Biochemist: The target is the beta subunit of an Fe-S type hydro-lyase of the tartrate/fumarate subfamily, from Metallosphaera.

Its sequence is: MSKLETPLKEDVVQSLRLGEEVYLSGKIYIMRDATLRRIFEQGVAPPVNLKDQVVFFGAPSFTKDSNGYTILSVGVTTSQRMEKYIPRLLNELGVKGIVGKGELSERMNPEFSRAKSVYLLFVGGAAALATSSIQRVNKVWWEDLRGEALFEVEVNSLGPAFVAIDAQGGNLLMENREKVLRNLNALLKEE

The starting minibinder, 65 residues long, is: MRFRLGRRRRSPDGKTVSVEVLVEDDDGTRRVYEVVMPSPQPGDDDEDVFLLYWPDSQEARRLPQ

In silico complex, binder last:
Amino acid sequence: MSKLETPLKEDVVQSLRLGEEVYLSGKIYIMRDATLRRIFEQGVAPPVNLKDQVVFFGAPSFTKDSNGYTILSVGVTTSQRMEKYIPRLLNELGVKGIVGKGELSERMNPEFSRAKSVYLLFVGGAAALATSSIQRVNKVWWEDLRGEALFEVEVNSLGPAFVAIDAQGGNLLMENREKVLRNLNALLKEE
Amino acid sequence: MRFRLGRRRRSPDGKTVSVEVLVEDDDGTRRVYEVVMPSPQPGDDDEDVFLLYWPDSQEARRLPQ
């Protein structure tokens, strides 16, 4: 397992191996559909520099009072829904890590290698673990988007997440699918 | 060869699920195996959880047809 601090340095990202279990600490940026549409479809410049940062595809549920924001839960969004925005996050905004759930299409693999970035996969119970890692909400932009606003949060040991696409364009779930097929074929032929 | 996940059954403690893996070879041979994997959360893709946790395992039990 590896403990990573944000923002992610290129040499750190380049050293990550497929299937490596990671835990993130520092600032991360939570966003989903409405924020991405505002940036990439409506042409509104991001209100923060995302270079070398980690984007978490999700939407918090929260309360707000005179003491600030309190996160009640974080909804983790299926990353495949965001595929049309991923190349632009990586190449135009310089994002170095994307955290989400679900398999990405194989055409995304070269986008991560070109941008020297990683896809970090959350599975099984990840929403509860993500929520518990949040220490505070530093800033919210575009509050009119409510839970789909852009949140900068401080996290401590956000994880486990698994390196699902590495900076060399390797893809964990594709490799594991091939292993599964080999194992199933061996089982079938024993009969 | 191809596979898909079939019927599942959650363990009493809720931490694992047994799942049917339906396998069809290119020659039409078909089998059903039972595999145990961690219980996916609502909204998780069962196949992703299976691909993450089972691929180096050879633990599977053939089910009667």
């Amino acid at each position: 397992m590896s403990k990573l601090e944000t923002p992610l340095k290129e040499d750190v990202v380049q050293s990550l191996r497929l299937g490596e279990e990671v835990y993130l600490s520092g600032k991360i940026y939570i966003m989903r559909d409405a924020t991405l549409r505002r940036i990439f479809e409506q042409g509104v410049a991001p209100p923060v520099n995302l270079k070398d940062q980690v984007v978490f595809f999700g939407a918090p549920s929260f309360t707000k009072d005179s003491n600030g924001y309190t996160i009640l839960s974080v909804g983790v969004t299926t990353s495949q829904r965001m595929e049309k925005y991923i190349p632009r996050l990586l190449n135009e905004l310089g994002v170095k890590g994307i955290v989400g759930k679900g398999e990405l299409s194989e055409r995304m693999n070269p986008e991560f290698s070109r941008a020297k970035s990683v896809y970090l996969l959350f599975v099984g119970g990840a929403a509860a673990l993500a929520t518990s890692s949040i220490q505070r909400v530093n800033k919210v932009w575009w509050e009119d988007l409510r839970g789909e606003a852009l949140f900068e949060v401080e996290v401590n040991s956000l994880g486990p997440a698994f390196v699902a696409i590495d900076a060399q364009g390797g893809n964990l779930l594709m490799e594991n699918r091939e292993k599964v097929l080999r194992n199933l074929n061996a089982l079938l032929k024993e009969e | 060869m191809r596979f898909r996940l079939g019927r599942r059954r959650r363990s009493p403690d809720g931490k694992t699920v047994s799942v049917e893996v339906l396998v069809e070879d290119d020659d039409g041979t078909r089998r059903v195996y039972e595999v145990v994997m961690p219980s996916p959360q609502p909204g998780d893709d069962d196949e992703d959880v299976f691909l993450l946790y089972w691929p180096d395992s050879q633990e599977a039990r053939r089910l009667p047809q």

What is the site like?

Structural biologist: It combines a leucine-rich helical stretch near the target's C terminus with loops around Gly102 and Gly124 and neighboring strands. Every structure and binding outcome here is computed, with none measured experimentally. Residues we mention above 100 are the target's, and the rest are the binder's. Each design is made from, and compared with, the best so far, called the template.

Biochemist: What happens with Val21 to Leu, Asp25 to Val, Gln41 to Ile and Trp54 to Arg?

Structural biologist: Val21 touches Leu184, Asp25 meets Leu188, Gln41 lies against Gly124 and Gly125, and Trp54 covers Val180, Asn183 and Leu184. The combination is strongly disfavored by the calculation, which cannot place the binder reliably. Putting a charge on Trp54's largely hydrophobic patch is a plausible cause, though no mutation is isolated.

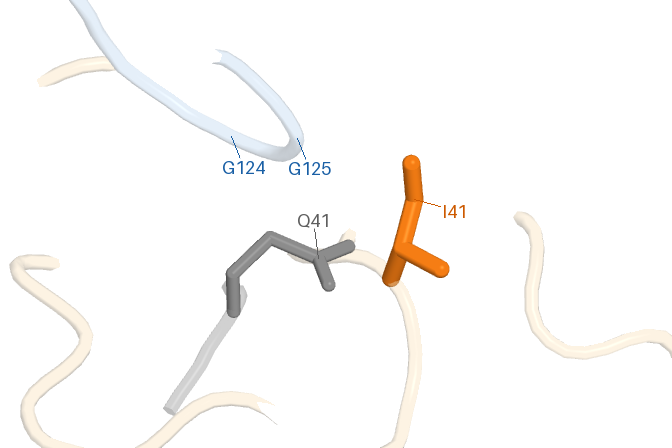
Gln41 to Ile, overlaid on the template's pose near Gly124 and Gly125, with the old side chain gray, the new one orange and target residues blue. The close-ups each come from a single predicted structure, whose polar contacts are dashed; the description keeps to bonds found in a majority of the models.

Biochemist: And Tyr33 to Phe, Gln41 to Arg, Leu52 to Ile and Gln58 to Glu?

Structural biologist: Tyr33 contacts Leu187 and hydrogen-bonds to Glu191, Gln41 meets the two glycines, Leu52 touches Val123 and Phe162, and Gln58 grazes Asn183. This design is predicted to be very damaging, and its placement is uncertain. Losing the tyrosine hydroxyl may contribute.

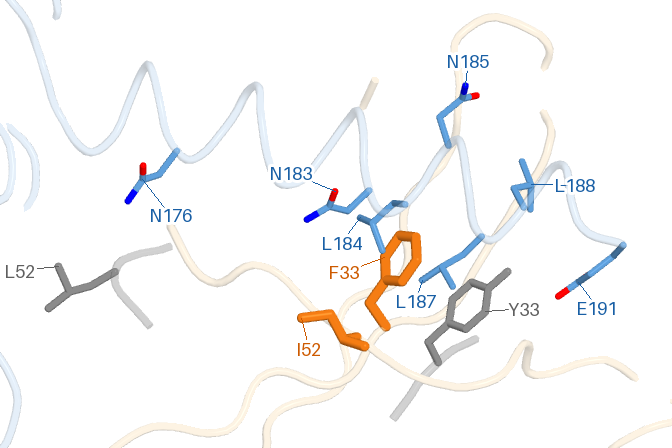
Leu52 to Ile and Tyr33 to Phe, overlaid on the template's pose, with Asn176, Leu187 and Glu191.

Biochemist: What about Pro42 to Gly?

Structural biologist: This loop proline has no lasting target contact. The mutation is predicted to be tolerated, with essentially no change, so the template stays. Glycine finds no partner either, and Gln41 loses its contact with Gly125.

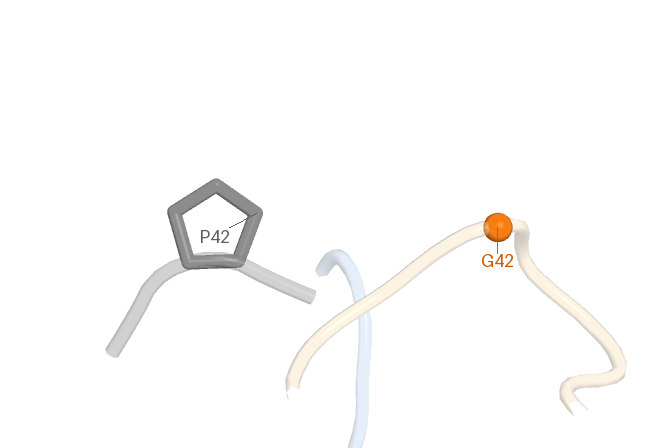
Pro42 to Gly, with the old binder overlaid on the new pose.

Biochemist: And Tyr33 to Arg?

Structural biologist: Tyr33 spans Leu187 and Glu191. Replacing it is predicted to impair binding severely, leaving no dependable arrangement. Arginine could in principle pair with the glutamate, so I infer that the aromatic ring matters, for the interface or the binder's fold.

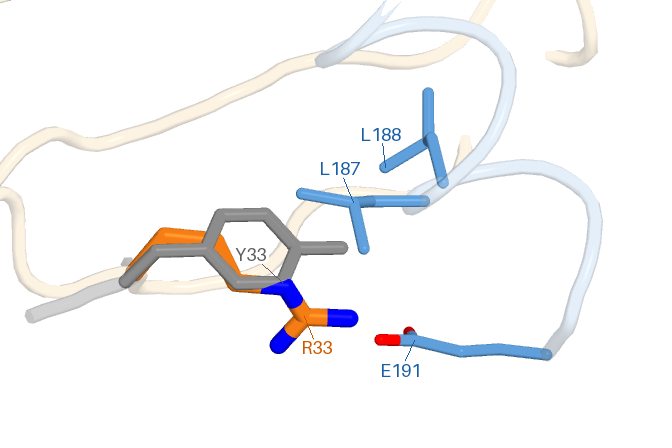
Tyr33 to Arg, overlaid on the template's pose near Leu187, Leu188 and Glu191.

Biochemist: How does Asp56 to His fare?

Structural biologist: Asp56, in the binder's helix, forms a salt bridge with Lys179. Histidine is predicted to improve binding and enters the template. It has no steady partner itself, but Phe3 gains contact with Arg177, Asp44 with Val123, and Asp45 with Lys101. The binder may settle differently; the local contacts don't explain the gain.

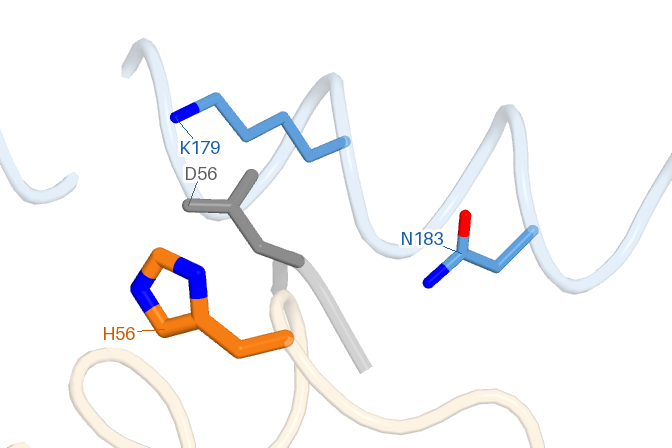
Asp56 to His, with Lys179 and Asn183.

Biochemist: What does Leu51 to Gln do?

Structural biologist: Leu51, on the same helix, rests against Leu173 and Arg177 and has a backbone hydrogen bond to Asn176. The calculation disfavors glutamine. That bond survives, but both packing contacts disappear, as does Pro55's hydrogen bond to Asn183. A polar amide probably suits this greasy surface less well.

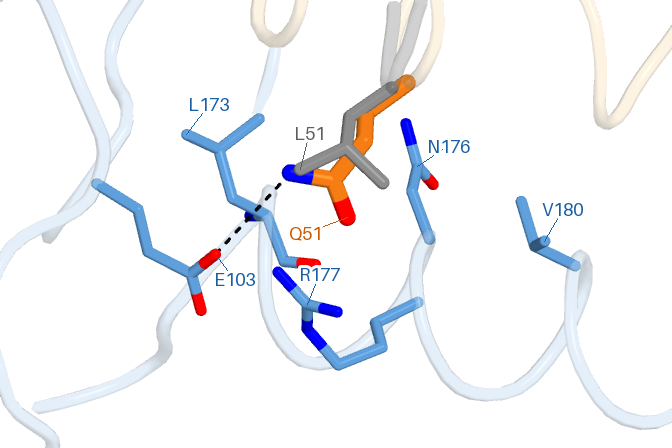
Leu51 to Gln, with Leu173, Asn176 and Arg177.

Biochemist: And Asp48 to Arg?

Structural biologist: Asp48, early in the helix, hydrogen-bonds to Gly102's backbone and touches Leu121. The charge reversal is predicted to impair binding. Arginine reaches Leu121 and Leu173 but loses the bond, and among other shifts Gly43 lets go of Lys101. A short hydrogen-bond acceptor seems to fit this target loop better.

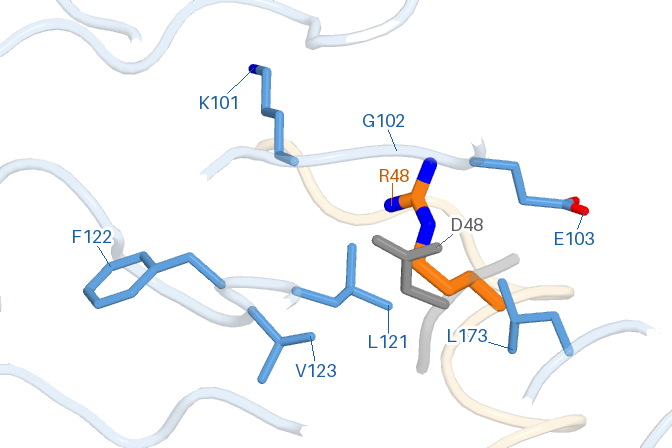
Asp48 to Arg, with Lys101, Gly102, Leu121 and Leu173.

Biochemist: What about Asp25 to Tyr?

Structural biologist: In the template, Asp25 on the second strand only brushes Leu188. Tyrosine is favored by the calculation and is carried forward. It lies against Leu184 and Leu188 and hydrogen-bonds to Leu184's backbone, while Ala60 gains Leu187 and Arg31 leaves Leu188. The ring probably covers these leucines better than a carboxylate can.

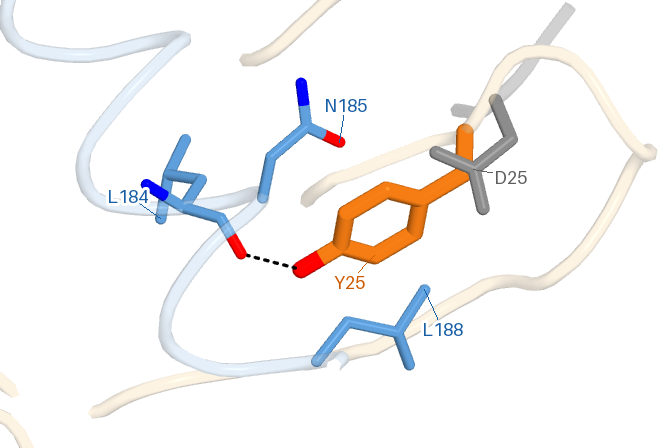
Asp25 to Tyr, with Leu184, Asn185 and Leu188.

Biochemist: Take Val21 to Glu, Arg31 to Gln, Gln41 to Tyr and Arg62 to Val.

Structural biologist: Val21 touches Leu184, Gln41 meets the glycines, and both arginines form salt bridges with Glu191. The set is predicted to be highly damaging, and no credible complex emerges. Burying a charge beside Leu184 and removing both bridges could each hurt.

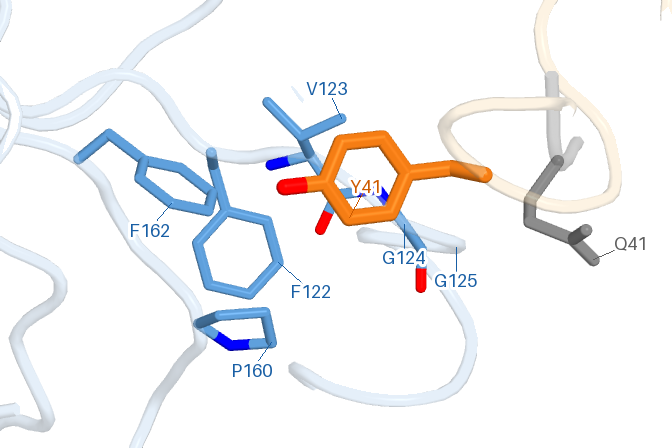
Gln41 to Tyr, overlaid on the template's pose near Gly124, Gly125 and Phe162.

Biochemist: And Asp46 to Ala?

Structural biologist: Asp46 makes no persistent contact with the target. Alanine is disfavored by the calculation. It makes none either, yet Val21 and Tyr25 lose packing against Leu184, and Tyr33 loses its bond to Glu191. Aspartate often stabilizes the start of a helix, where this one sits, so the effect may be indirect.

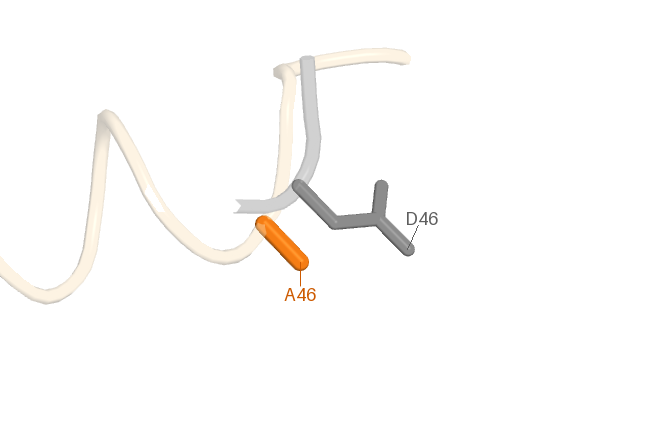
Asp46 to Ala, with no target residue near enough to show.

Biochemist: What happens with Ser18 to Ala, Ser39 to Ala, Gln41 to Glu and Gln58 to Gly?

Structural biologist: Neither serine engages the target steadily, Gln41 meets the glycines, and Gln58 skims Asn183. Together the mutations are predicted to be advantageous, and all four join the template. The alanines remain uninvolved, Glu41 keeps the glycine contacts, Gly58 skims Asn183 and Leu187, and Arg31 adds packing against Glu191. These small shifts neither explain the gain nor single out a mutation.

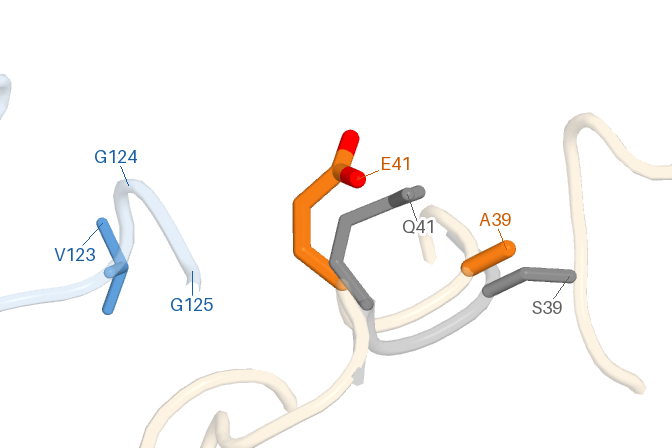
Gln41 to Glu and Ser39 to Ala, with Val123, Gly124 and Gly125.

Biochemist: How about Val21 to Leu, Tyr25 to Phe, Asp48 to Ser and Arg62 to Gln?

Structural biologist: Val21 touches Leu184, Tyr25 and Asp48 bond to the backbones of Leu184 and Gly102 respectively, and Arg62 pairs with Glu191. This design is predicted to impair binding. Phe25 still covers both leucines but cannot make the hydrogen bond, and the other three make only glancing contacts. The lost polar interactions may add up.

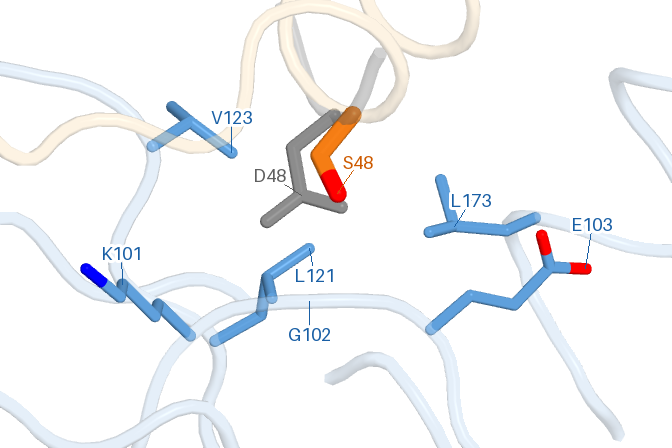
Asp48 to Ser, with Gly102, Glu103 and Leu121.

Biochemist: And Phe3 to Met, Arg31 to Leu, Tyr33 to Trp and Glu41 to Tyr?

Structural biologist: Phe3 contacts Arg177, Val180, Leu181 and Leu184. Arg31 and Tyr33 hold Glu191, with Tyr33 also against Leu184 and Leu187, and Glu41 meets the glycines. The calculation heavily disfavors this set. Met3 misses Leu184, Leu31 and Trp33 trade Glu191 for Leu188, and Tyr41 shifts to Gly125 and Leu129. Met1 and Val23 also lose Leu184. The new hydrophobic contacts apparently cannot offset the losses around Leu184 and Glu191.

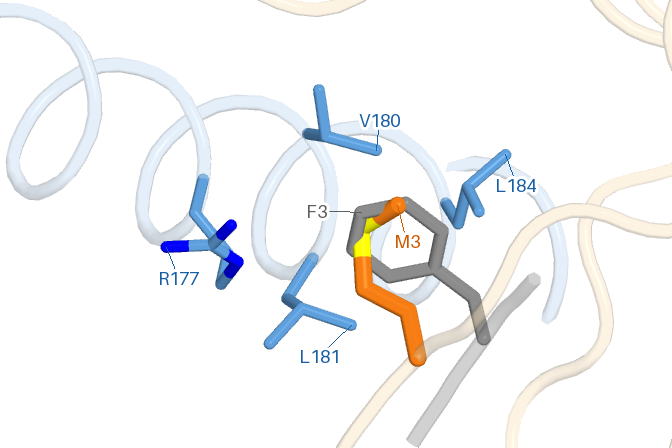
Phe3 to Met, with Arg177, Val180, Leu181 and Leu184.

Biochemist: What of Tyr33 to Gln, Phe50 to Asn, Pro55 to Ala and His56 to Glu?

Structural biologist: Tyr33 has those same partners, Phe50 touches Val180, Pro55 nestles against Asn176, Lys179 and Val180, and His56 grazes Lys179. The mutations are predicted to impair binding greatly, and the binder's position is unresolved. Exchanging two aromatic rings for amides probably removes useful hydrophobic surface.

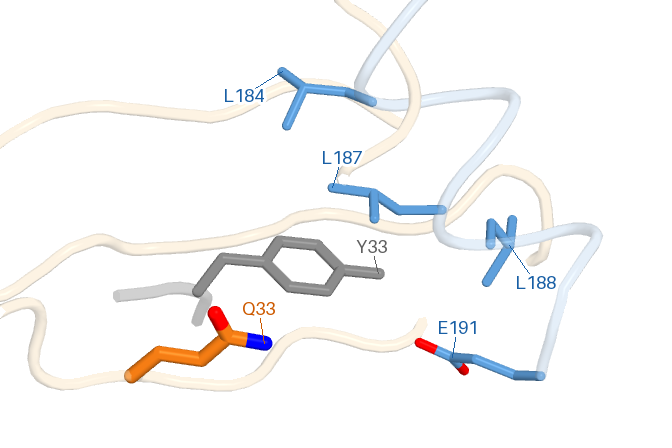
Tyr33 to Gln, overlaid on the template's pose near Leu184, Leu187 and Glu191.

Biochemist: Take Tyr25 to Ile, Gly43 to Asp, Tyr53 to Val and Pro55 to Lys.

Structural biologist: Tyr25 covers Leu184 and Leu188, Gly43's backbone bonds to Lys101, Tyr53 brushes Phe162, and Pro55 sits against the target helix. This design is sharply disfavored by the calculation, with no trustworthy geometry to inspect. Losing Tyr25's ring or putting lysine beside Lys179 might be responsible.

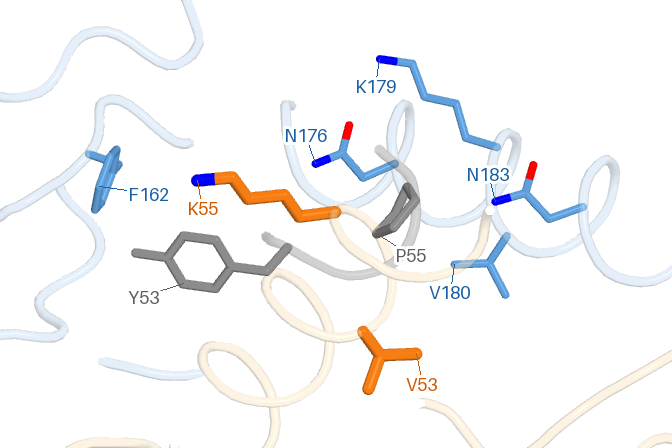
Pro55 to Lys and Tyr53 to Val, overlaid on the template's pose near Phe162, Asn176 and Lys179.

Biochemist: What about Leu51 to Pro?

Structural biologist: Leu51 still contacts Leu173, Asn176 and Arg177. Proline is predicted to be severely damaging, and the binder has no reliable placement. Lacking a backbone amide hydrogen, proline here probably distorts the helix as well as removing leucine's packing.

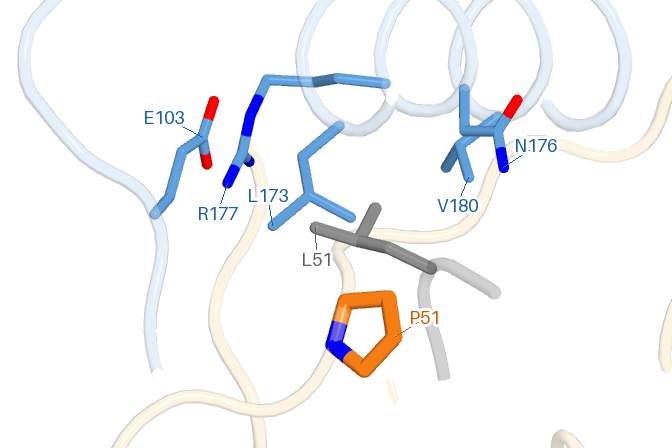
Leu51 to Pro, overlaid on the template's pose near Leu173, Asn176 and Arg177.

Biochemist: And Met1 to Ile, Tyr33 to Arg, Leu51 to Lys and Trp54 to Tyr?

Structural biologist: Met1 touches Leu181, Leu184 and Asn185, Leu51 meets Leu173 and Arg177, and Tyr33 and Trp54 both reach Leu184 and Leu187. The calculation strongly disfavors the combination and finds no convincing complex. Tyr33 to Arg was very damaging alone in the earlier prediction and may suffice, though lysine at position 51 is also suspect.

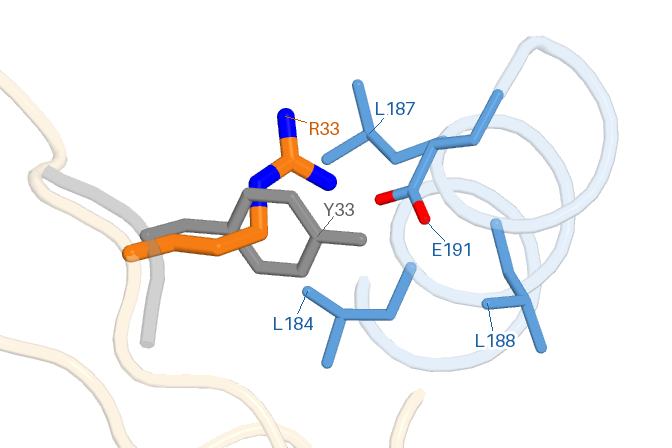
Tyr33 to Arg, overlaid on the template's pose near Leu184, Leu187 and Glu191.

Biochemist: Which design is best overall?

Structural biologist: The template carrying Ser18 to Ala, Asp25 to Tyr, Ser39 to Ala, Gln41 to Glu, Asp56 to His and Gln58 to Gly. It is strongly favored by the calculation over the start, and its interface is modelled with confidence.

Its sequence is: MRFRLGRRRRSPDGKTVAVEVLVEYDDGTRRVYEVVMPAPEPGDDDEDVFLLYWPHSGEARRLPQ

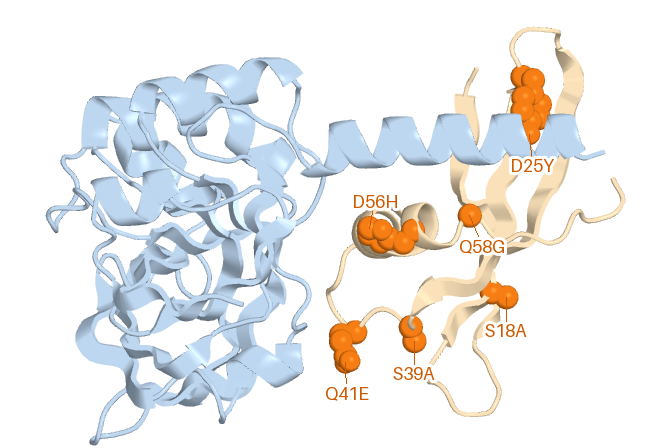
The whole final complex, with the target pale blue, the binder pale orange and side chains that differ from the start as orange spheres.

Biochemist: So what does this target want from a binder?

Structural biologist: The predictions favor hydrophobic cover along the target helix from Leu173 to Leu188. Met1, Phe3, Val21, Val23, Tyr25, Tyr33 and Trp54 surround Leu184, while Phe50, Leu51 and Pro55 continue along the helix and Leu52 reaches Leu121 and Phe162. Polar contacts secure the ends: Arg31, Tyr33 and Arg62 meet Glu191, and the acid-rich stretch from Glu41 to Asp48 runs past the target's loops.

Single mutations give the clearest predicted preferences: tyrosine at 25 and 33, leucine at 51, aspartate at 46 and 48, and histidine over aspartate at 56. They argue against arginine at 33 or 48, glutamine or proline at 51, and assuming that a residue without contacts is free to change. Less certainly, because the mutations come in groups, the predictions favor keeping charges off the hydrophobic face and preserving Glu191's partners.